The target is a putative addiction module antidote protein from bacteria.

Target sequence: MTLKTKPYEFAQHVETEEDIREYLTAFLEEDGAQGFIDALGHLAKKKGMTEVARSAGVSRQNLYRTLTANGNPSFVTVNKVVKALGCELVIA

Starting nanobody, numbered sequentially rather than by an antibody scheme: QVQLQESGGGLVQPGGSLRLSCAASGDISSFLRMGWYRQSPGKQRELVATIFRSGNTMHVYSVKGRFTISRENAKNAWYLQMNSLKPEDTGVYYCHARASRNERSWGQGTQVTVSS

Backbone model:
């Protein structure tokens, strides 16, 4: 049951850095890395996968394949996408 | 630390409604997010709904269309309106706030029981 994630209703207006940060943080806290990856994929699609891929320097096909609930993107990819969305990963 | 206190729990029949309230000891207008979690018997605590400082909301799919989170900044409170309640909604409901990057607070929990 730990692999099954409950889908969340996507927030209607997740556009600011603060909204993106808190959205990603909430999913990470609730579902761990898989929740974070799924949320990251939803945000990338909302912004536009082509634009995110270009900004992150990663192929669009790679993002579609890996940024899903069952995906396993590299940390390098995750970090680049987070930065493309206007956020930064930090150790607190 | 912000103190949180839930109210509004109780026993209700299937199909019924309850409104949970969370009162905060401080000004909620600056909180990063506020929410409701629940713990059903034999399960881990899970997020039910969150409202962000921007006003955006997020609900777990199983409560979509039935539960609505809202807030009243002037009263330092947020709410969970629960409609069309089902037995599987039974559990302890906790309000939660991320008041700042370094501060999270939890209420003590309120029991919601849905049974005929």
């Amino acid at each position: 049951m730990t692999l099954k994630t409950k889908p969340y209703e996507f927030a209607q207006h997740v556009e600011t850095e603060e909204d993106i940060r808190e959205y990603l943080t909430a999913f990470l806290e609730e579902d761990g890395a898989q929740g974070f990856i799924d949320a990251l994929g939803h945000l990338a699609k909302k912004k536009g996968m082509t634009e995110v891929a270009r900004s992150a320097g990663v192929s669009r096909q790679n993002l579609y394949r890996t940024l899903t609930a069952n995906g396993n993107p590299s940390f390098v990819t995750v970090n680049k996408v987070v930065k493309a969305l206007g956020c930064e990963l930090v150790i607190a | 630390q912000v103190q949180l206190q839930e109210s509004g729990g109780g026993l209700v029949q299937p199909g019924g409604s309850l409104r949970l309230s969370c009162a905060a000891s401080g000004d909620i207008s600056s909180f990063l997010r506020m929410g409701w979690y629940r713990q059903s018997p034999g399960k881990q605590r899970e997020l039910v709904a969150t409202i962000f400082r921007s006003g955006n909301t997020m609900h777990v799919y199983s409560v979509k269309g039935r539960f609505t989170i809202s807030r009243e900044n002037a009263k330092n409170a947020w709410y969970l309106q629960m409609n069309s309640l089902k037995p599987e909604d039974t559990g302890v409901y906790y309000c939660h706030a991320r008041a700042s990057r370094n501060e999270r607070s939890w209420g003590q929990g309120t029991q919601v029981t849905v049974s005929s």

All structures and binding changes described here are computed predictions, not measurements.

## Variant 1: R33H

Introducing R33H into the binder lowers its predicted affinity for the target. In the starting design, R33 in CDR1 forms salt bridges with the target's E22 and E29 and rests against its A26. With histidine, the model cannot place the binder reliably. Histidine is shorter and mostly neutral, so it probably lacks the reach and charge to serve these glutamates. The starting design remains the best so far.

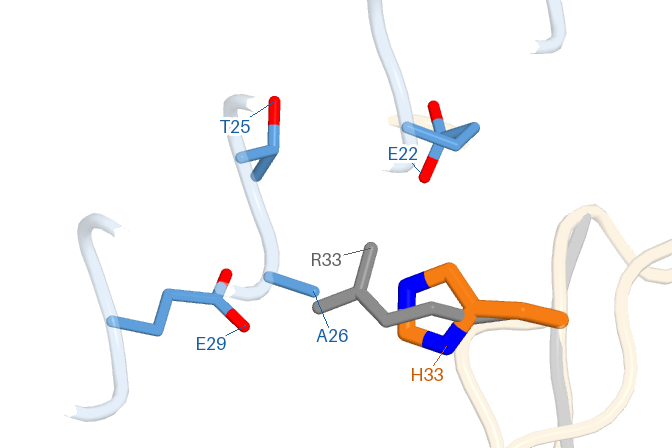
R33H near the target's E22, T25, A26 and E29, with the old side chain in gray, the new one in orange and target residues in blue. Dashes in these pictures mark polar contacts in a single prediction; some don't hold up in repeat predictions, and the text doesn't count them.

## Variant 2: F52E

Once F52E is made, the binder is predicted to grip the target far more loosely than the best design so far. F52, in CDR2, lays its ring against the target's E22 and Y23, and the variant has no dependable binding pose. Glutamate removes that ring and brings negative charge to an acidic surface, and either could contribute to the loss. F52 stays.

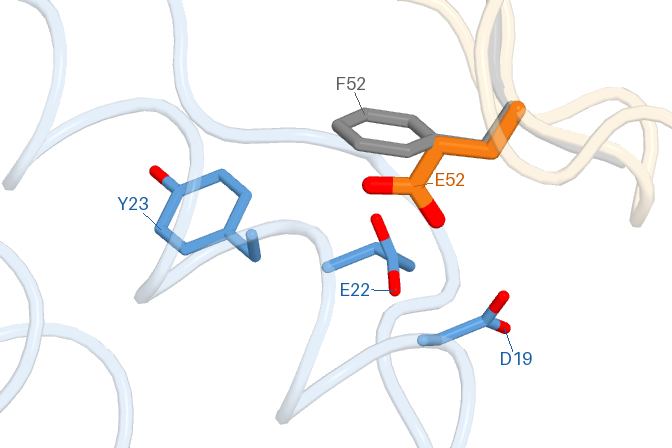
F52E beside the target's D19, E22 and Y23.

## Variant 3: N56I

N56I yields a binder predicted to be about equivalent to the best design so far. N56, in CDR2, sits against the target's H13 and hydrogen-bonds to both the H13 backbone and D19. Isoleucine cannot make those side-chain bonds and instead leans on the target's Y23.

As the pose shifts, the binder's R33 and R98 pack against the target's E22, and its R53 gains a salt bridge to D19, while R98 loses one to E29. Gains and losses appear to cancel, and the edit is not kept.

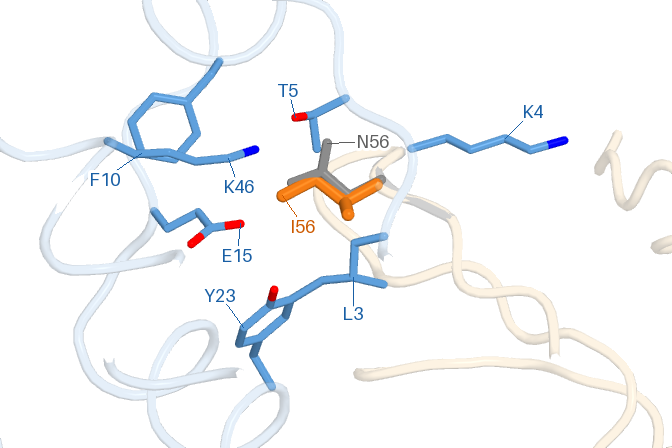
N56I among target residues including F10, E15, Y23 and K46.

## Variant 4: F52I

After F52I, the binder shows a large predicted loss in affinity relative to the best design so far. The ring that covers the target's E22 and Y23 gives way to a branched side chain, and no convincing complex emerges. Isoleucine is uncharged and hydrophobic, which suggests that hydrophobicity alone is not enough here. The edit is dropped.

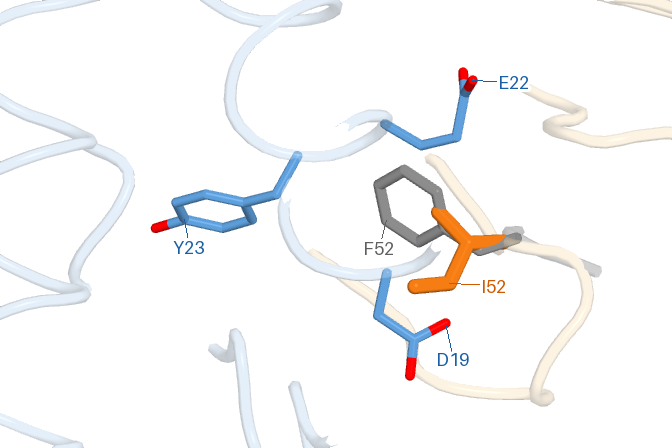
F52I next to the target's D19, E22 and Y23.

## Variant 5: F52W

Introducing F52W sharply decreases the binder's predicted affinity. Tryptophan offers the target's E22 and Y23 an aromatic face, as phenylalanine does, yet the binder's placement becomes uncertain. Taken with the glutamate and isoleucine results, this points to a site that is selective for size and shape. The binder keeps F52.

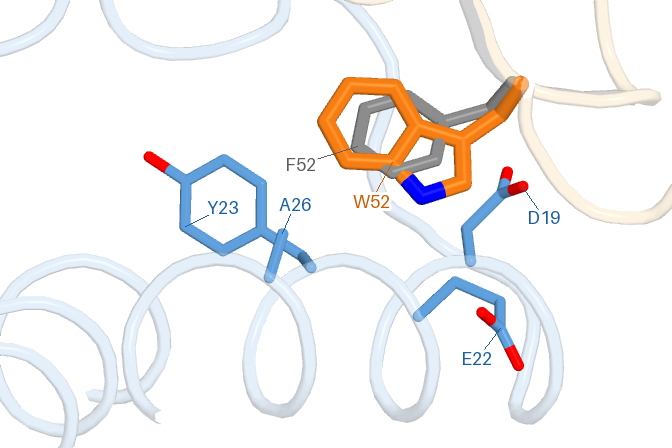
F52W with the target's D19, E22, Y23 and A26.

## Variant 6: R53K/R98K/R101P

With R53K/R98K/R101P in place, the binder is expected to hold the target about as tightly as the best design so far. K53 in CDR2 preserves the salt bridge to the target's E18, and K98 in CDR3 preserves the one to its E29. R101, also in CDR3, only grazes the target's A92, and proline there makes no lasting contact.

Lysine is long and positive like arginine, which plausibly explains why the bridges survive, though the separate effects of the edits are unknown. None is carried forward.

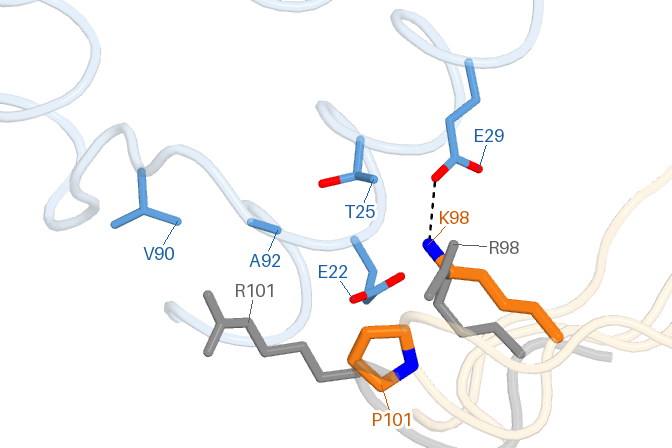
R98K and R101P near the target's E22, T25, E29, V90 and A92.

## Variant 7: R101L

R101L yields a looser binder in the prediction than the best design so far. The arginine has only a glancing contact with the target's A92, yet leucine leaves the model unsure of the whole pose. The contacts do not explain this, and lost charge is not a sufficient answer, since proline is tolerated here in the previous variant. R101 is retained.

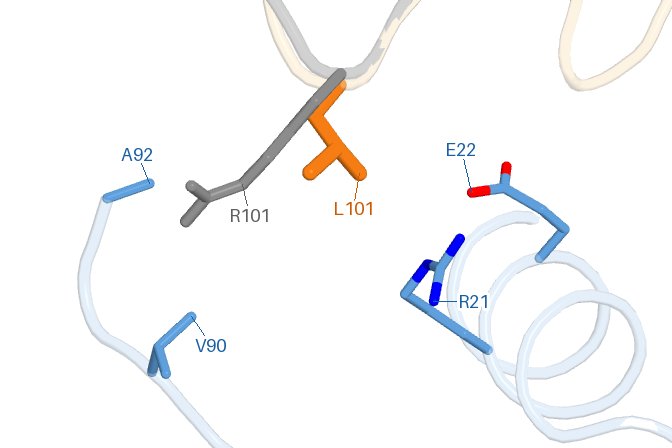
R101L near the target's R21, E22, V90 and A92.

## Variant 8: M34K

After M34K, the binder shows a large predicted gain in affinity over the best design so far. Neither methionine nor lysine at this CDR1 position touches the target consistently, but the pose shifts. The binder's R53 gains a salt bridge to the target's D19, while its S54 packs against the target's E15 and its N56 hydrogen-bonds to the same glutamate. In exchange, the binder gives up Y37's hydrogen bond to the target's E30, N56's packing on H13 and R98's salt bridge to E29.

The effect seems indirect, perhaps a change in how the loops sit, and the contacts alone do not account for its size. This variant becomes the best design so far.

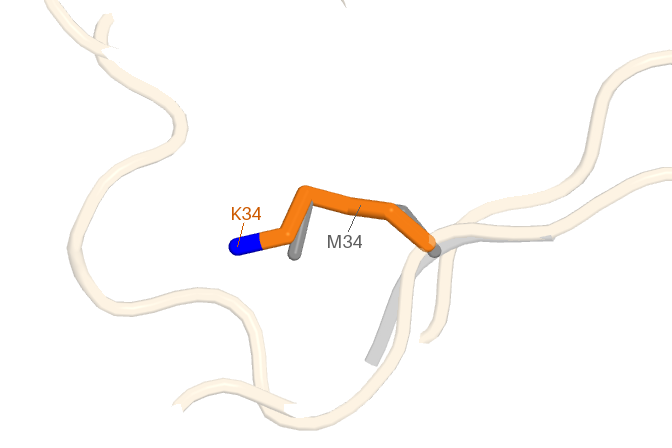
M34K, with no target residue close enough to be drawn.

## Variant 9: F52H

Introducing F52H into the M34K design greatly reduces its predicted affinity. The binder's F52 now covers the target's A26 as well as E22 and Y23, whereas histidine gives no trustworthy pose. A smaller, more polar ring does no better than the earlier replacements, so the site seems to need phenylalanine's particular combination of size, flatness and nonpolar surface. The edit is discarded.

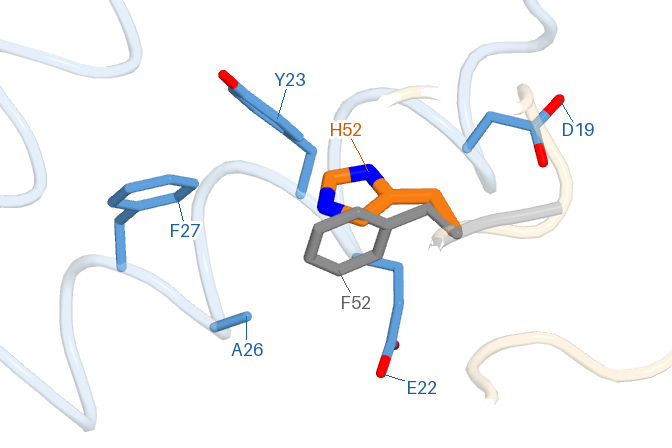
F52H facing the target's D19, E22, Y23, A26 and F27.

## Variant 10: R98H

Once R98H is made, the binder's modelled grip is much looser than that of the best design so far. In that design, R98 lies along the target's E22 and forms a salt bridge with it, while histidine has no stable contact.

The binder shifts, restoring hydrogen bonds from its Y37 to the target's E30 and from its N56 to the H13 backbone. However, its L32, R53 and S54 lose their contacts with the target's E18, D19 and E15, respectively. Since lysine keeps a salt bridge in variant 6, a long, positive side chain is probably what position 98 needs. R98 stays.

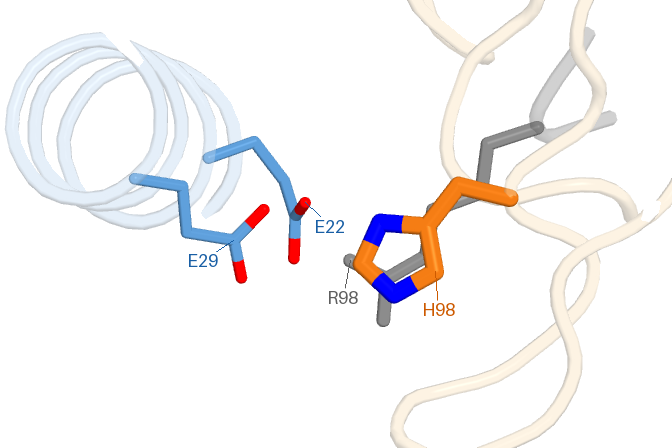
R98H near the target's E22 and E29.

## Variant 11: M58A

M58A yields a weaker predicted binder than the best design so far. M58, in CDR2, stretches across the target's A26, F27 and E30. With alanine, the binder adopts a different pose in which this position meets the target's Y23. A methyl group cannot cover the same patch, which may be costly with the surrounding residues as they are. This variant is set aside.

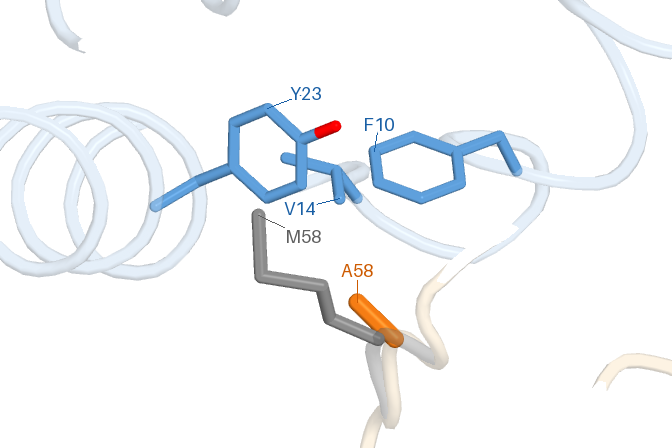
M58A with the target's F10, V14 and Y23.

## Variant 12: N56D/M58A/A99V

After N56D/M58A/A99V, the binder shows a predicted gain in affinity over the best design so far. Its N56 hydrogen-bonds to the target's E15 and K46 and rests on Y23; D56 instead forms a salt bridge with K46, at the price of lying near the similarly charged E15. The binder's A58 trades methionine's patch for the target's L3. Position 99, in CDR3, stays clear of steady contact either way.

In the shifted pose, the binder's F52 reaches the target's F27, its R53 hydrogen-bonds to T16, and its R101 packs against R21. Salt bridges from the binder's R33 to the target's E29 and from R53 to E18 disappear. No single edit can take the credit, but M58A is unfavorable alone, so its effect may depend on its companions. All three join M34K in the best design so far.

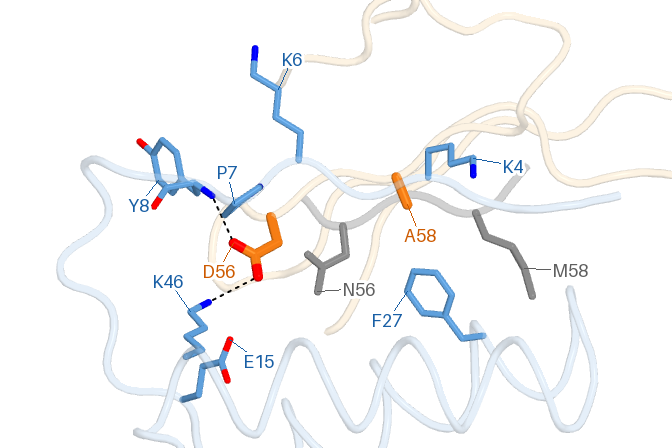
N56D and M58A among target residues including Y8, E15, F27 and K46.

## Variant 13: L32R

Introducing L32R causes a steep drop in predicted affinity. L32, in CDR1, nestles against the target's E18 and E22. Arginine might seem a natural partner for glutamates, but the model finds no secure pose for it. Glutamate also has a nonpolar stem, and a compact leucine may fit against those stems better than a long, charged side chain does. L32 is kept.

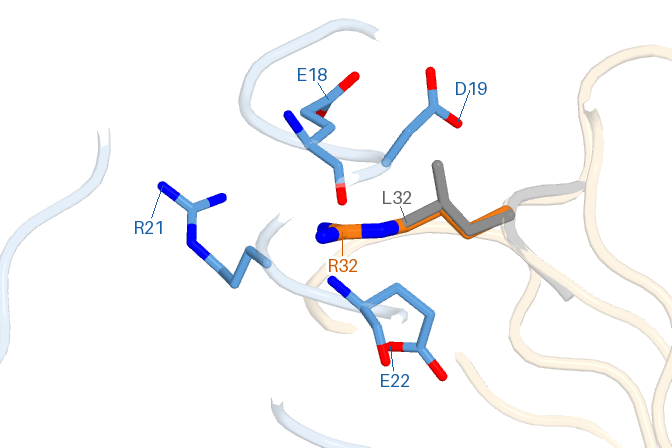
L32R beside the target's E18, D19, R21 and E22.

## Variant 14: L32Y/G55S/T57I

With L32Y/G55S/T57I, the binder is predicted to hold the target far more loosely than the best design so far. Besides L32's packing on the target's E18 and E22, the edits affect faint CDR2 contacts: G55 skims the target's Y8, and T57 its K4, T5 and K6. The resulting complex is too uncertain to read. A bulky tyrosine could spoil leucine's fit, or serine could restrict a turn that relies on glycine, but the causes cannot be separated. None of the edits is kept.

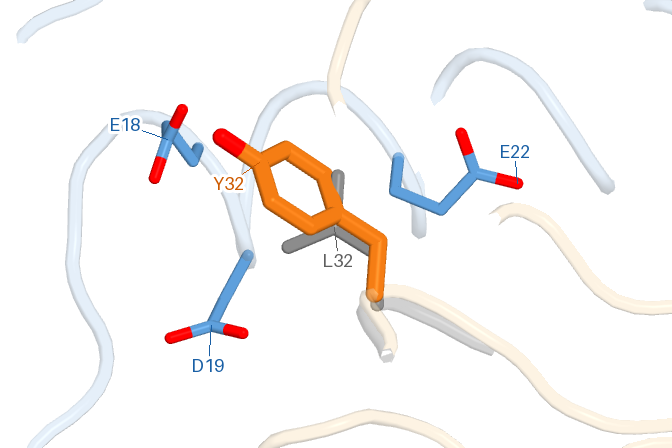
L32Y near the target's E18, D19 and E22.

## Variant 15: R53S

R53S yields a much looser predicted binder than the best design so far. The binder's R53 hydrogen-bonds to the target's T16 and forms a salt bridge with its D19, and with serine no reliable pose remains. Lysine maintains a salt bridge from this position in variant 6, so length and positive charge are likely what serine lacks. The arginine stays.

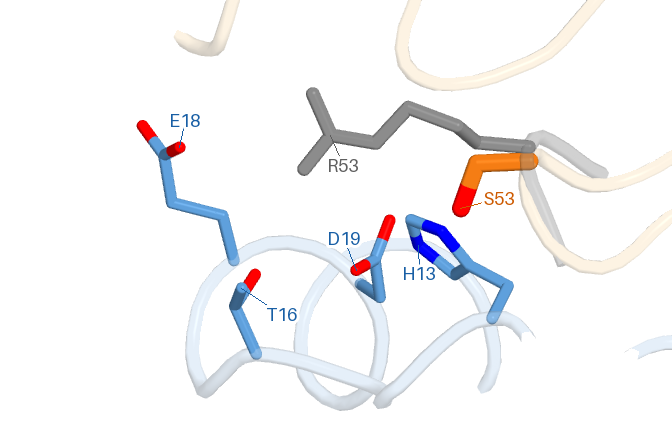
R53S with the target's H13, T16, E18 and D19.

## Variant 16: R104S

After R104S, the binder's predicted affinity is roughly level with that of the best design so far. R104, in CDR3, forms a salt bridge with the target's E29, and serine puts no persistent contact in its place. The bridge apparently adds little, as can happen when water competes for exposed charges. The edit is not adopted.

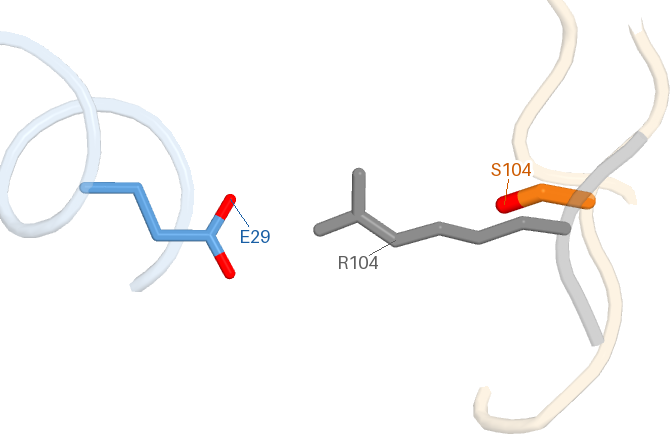
R104S and the target's E29.

## Variant 17: S54D

Introducing S54D greatly decreases the binder's predicted affinity. S54, in CDR2, lies against the target's E15, and the aspartate variant cannot be positioned with confidence. Repulsion from that glutamate is a likely cause, especially as the binder's D56 already places negative charge nearby. S54 remains.

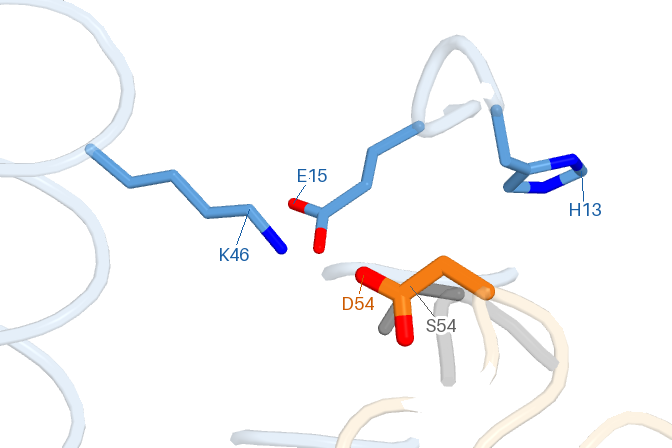
S54D near the target's H13, E15 and K46.

## Variant 18: T57K

Once T57K is made, the binder is predicted to grip the target more tightly than the best design so far. T57 only brushes the target's K4, T5 and K6, whereas K57 packs against its Y8 and forms a backbone-to-backbone hydrogen bond with it. The pose shifts, pairing the backbones of the binder's H59 and Y61 with those of the target's K6 and K4, respectively. The binder's R53 also regains its salt bridge to the target's E18.

This alternating pattern resembles neighboring strands in a β-sheet. Lysine makes no salt bridge here, so the benefit may come from its long stem lying on the tyrosine ring and helping the backbones align. The edit is kept.

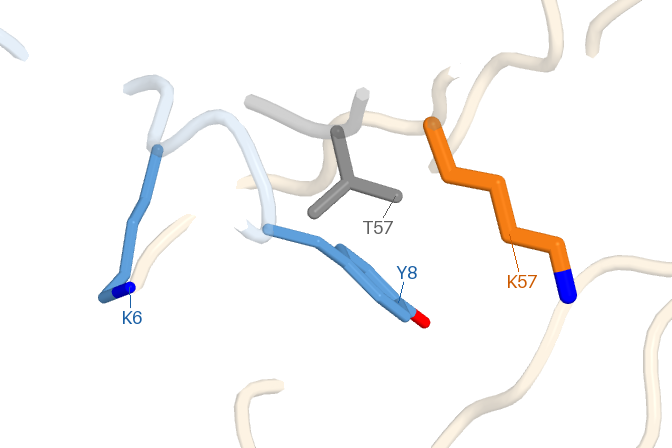
T57K alongside the target's K6 and Y8.

## What the target wants from a binder

The best design overall carries M34K/N56D/T57K/M58A/A99V. Its interface is modelled with confidence, and its predicted affinity is far above that of the starting design.

Final sequence: QVQLQESGGGLVQPGGSLRLSCAASGDISSFLRKGWYRQSPGKQRELVATIFRSGDKAHVYSVKGRFTISRENAKNAWYLQMNSLKPEDTGVYYCHARVSRNERSWGQGTQVTVSS

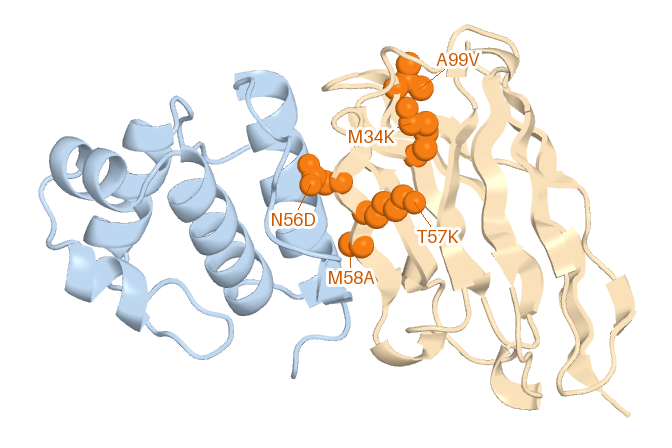
The whole final complex, with the target in pale blue, the binder in pale orange and the side chains that differ from the start as orange spheres.

The predictions favor a binder that meets the target's acidic helix with long, positive side chains. In the final design, R53 pairs with the target's E18 and D19, R33 with E22, and R98 with E22 and E29. Lysine appears acceptable at binder positions 53 and 98, while R104's salt bridge seems dispensable.

Among these charges, the predictions favor closely fitting nonpolar residues: the binder's F52 against the target's E22, Y23, A26 and F27, and its L32 against E18 and E22. The framework residues Y37 and L47 meet the target's E30, though neither is tested by an edit.

The target's N-terminal segment offers backbone pairing, made by the binder's K57, H59 and Y61, while the binder's D56 hydrogen-bonds to the target backbone from Q12 to V14. Lysine is also favored at binder position 34, without steady target contact. D56, A58 and V99 are supported only as a group.

On the binder, the predictions argue against replacing F52, putting short, uncharged residues at 33, 53 or 98, placing arginine at 32 or leucine at 101, adding negative charge at 54, or trimming M58 to alanine on its own.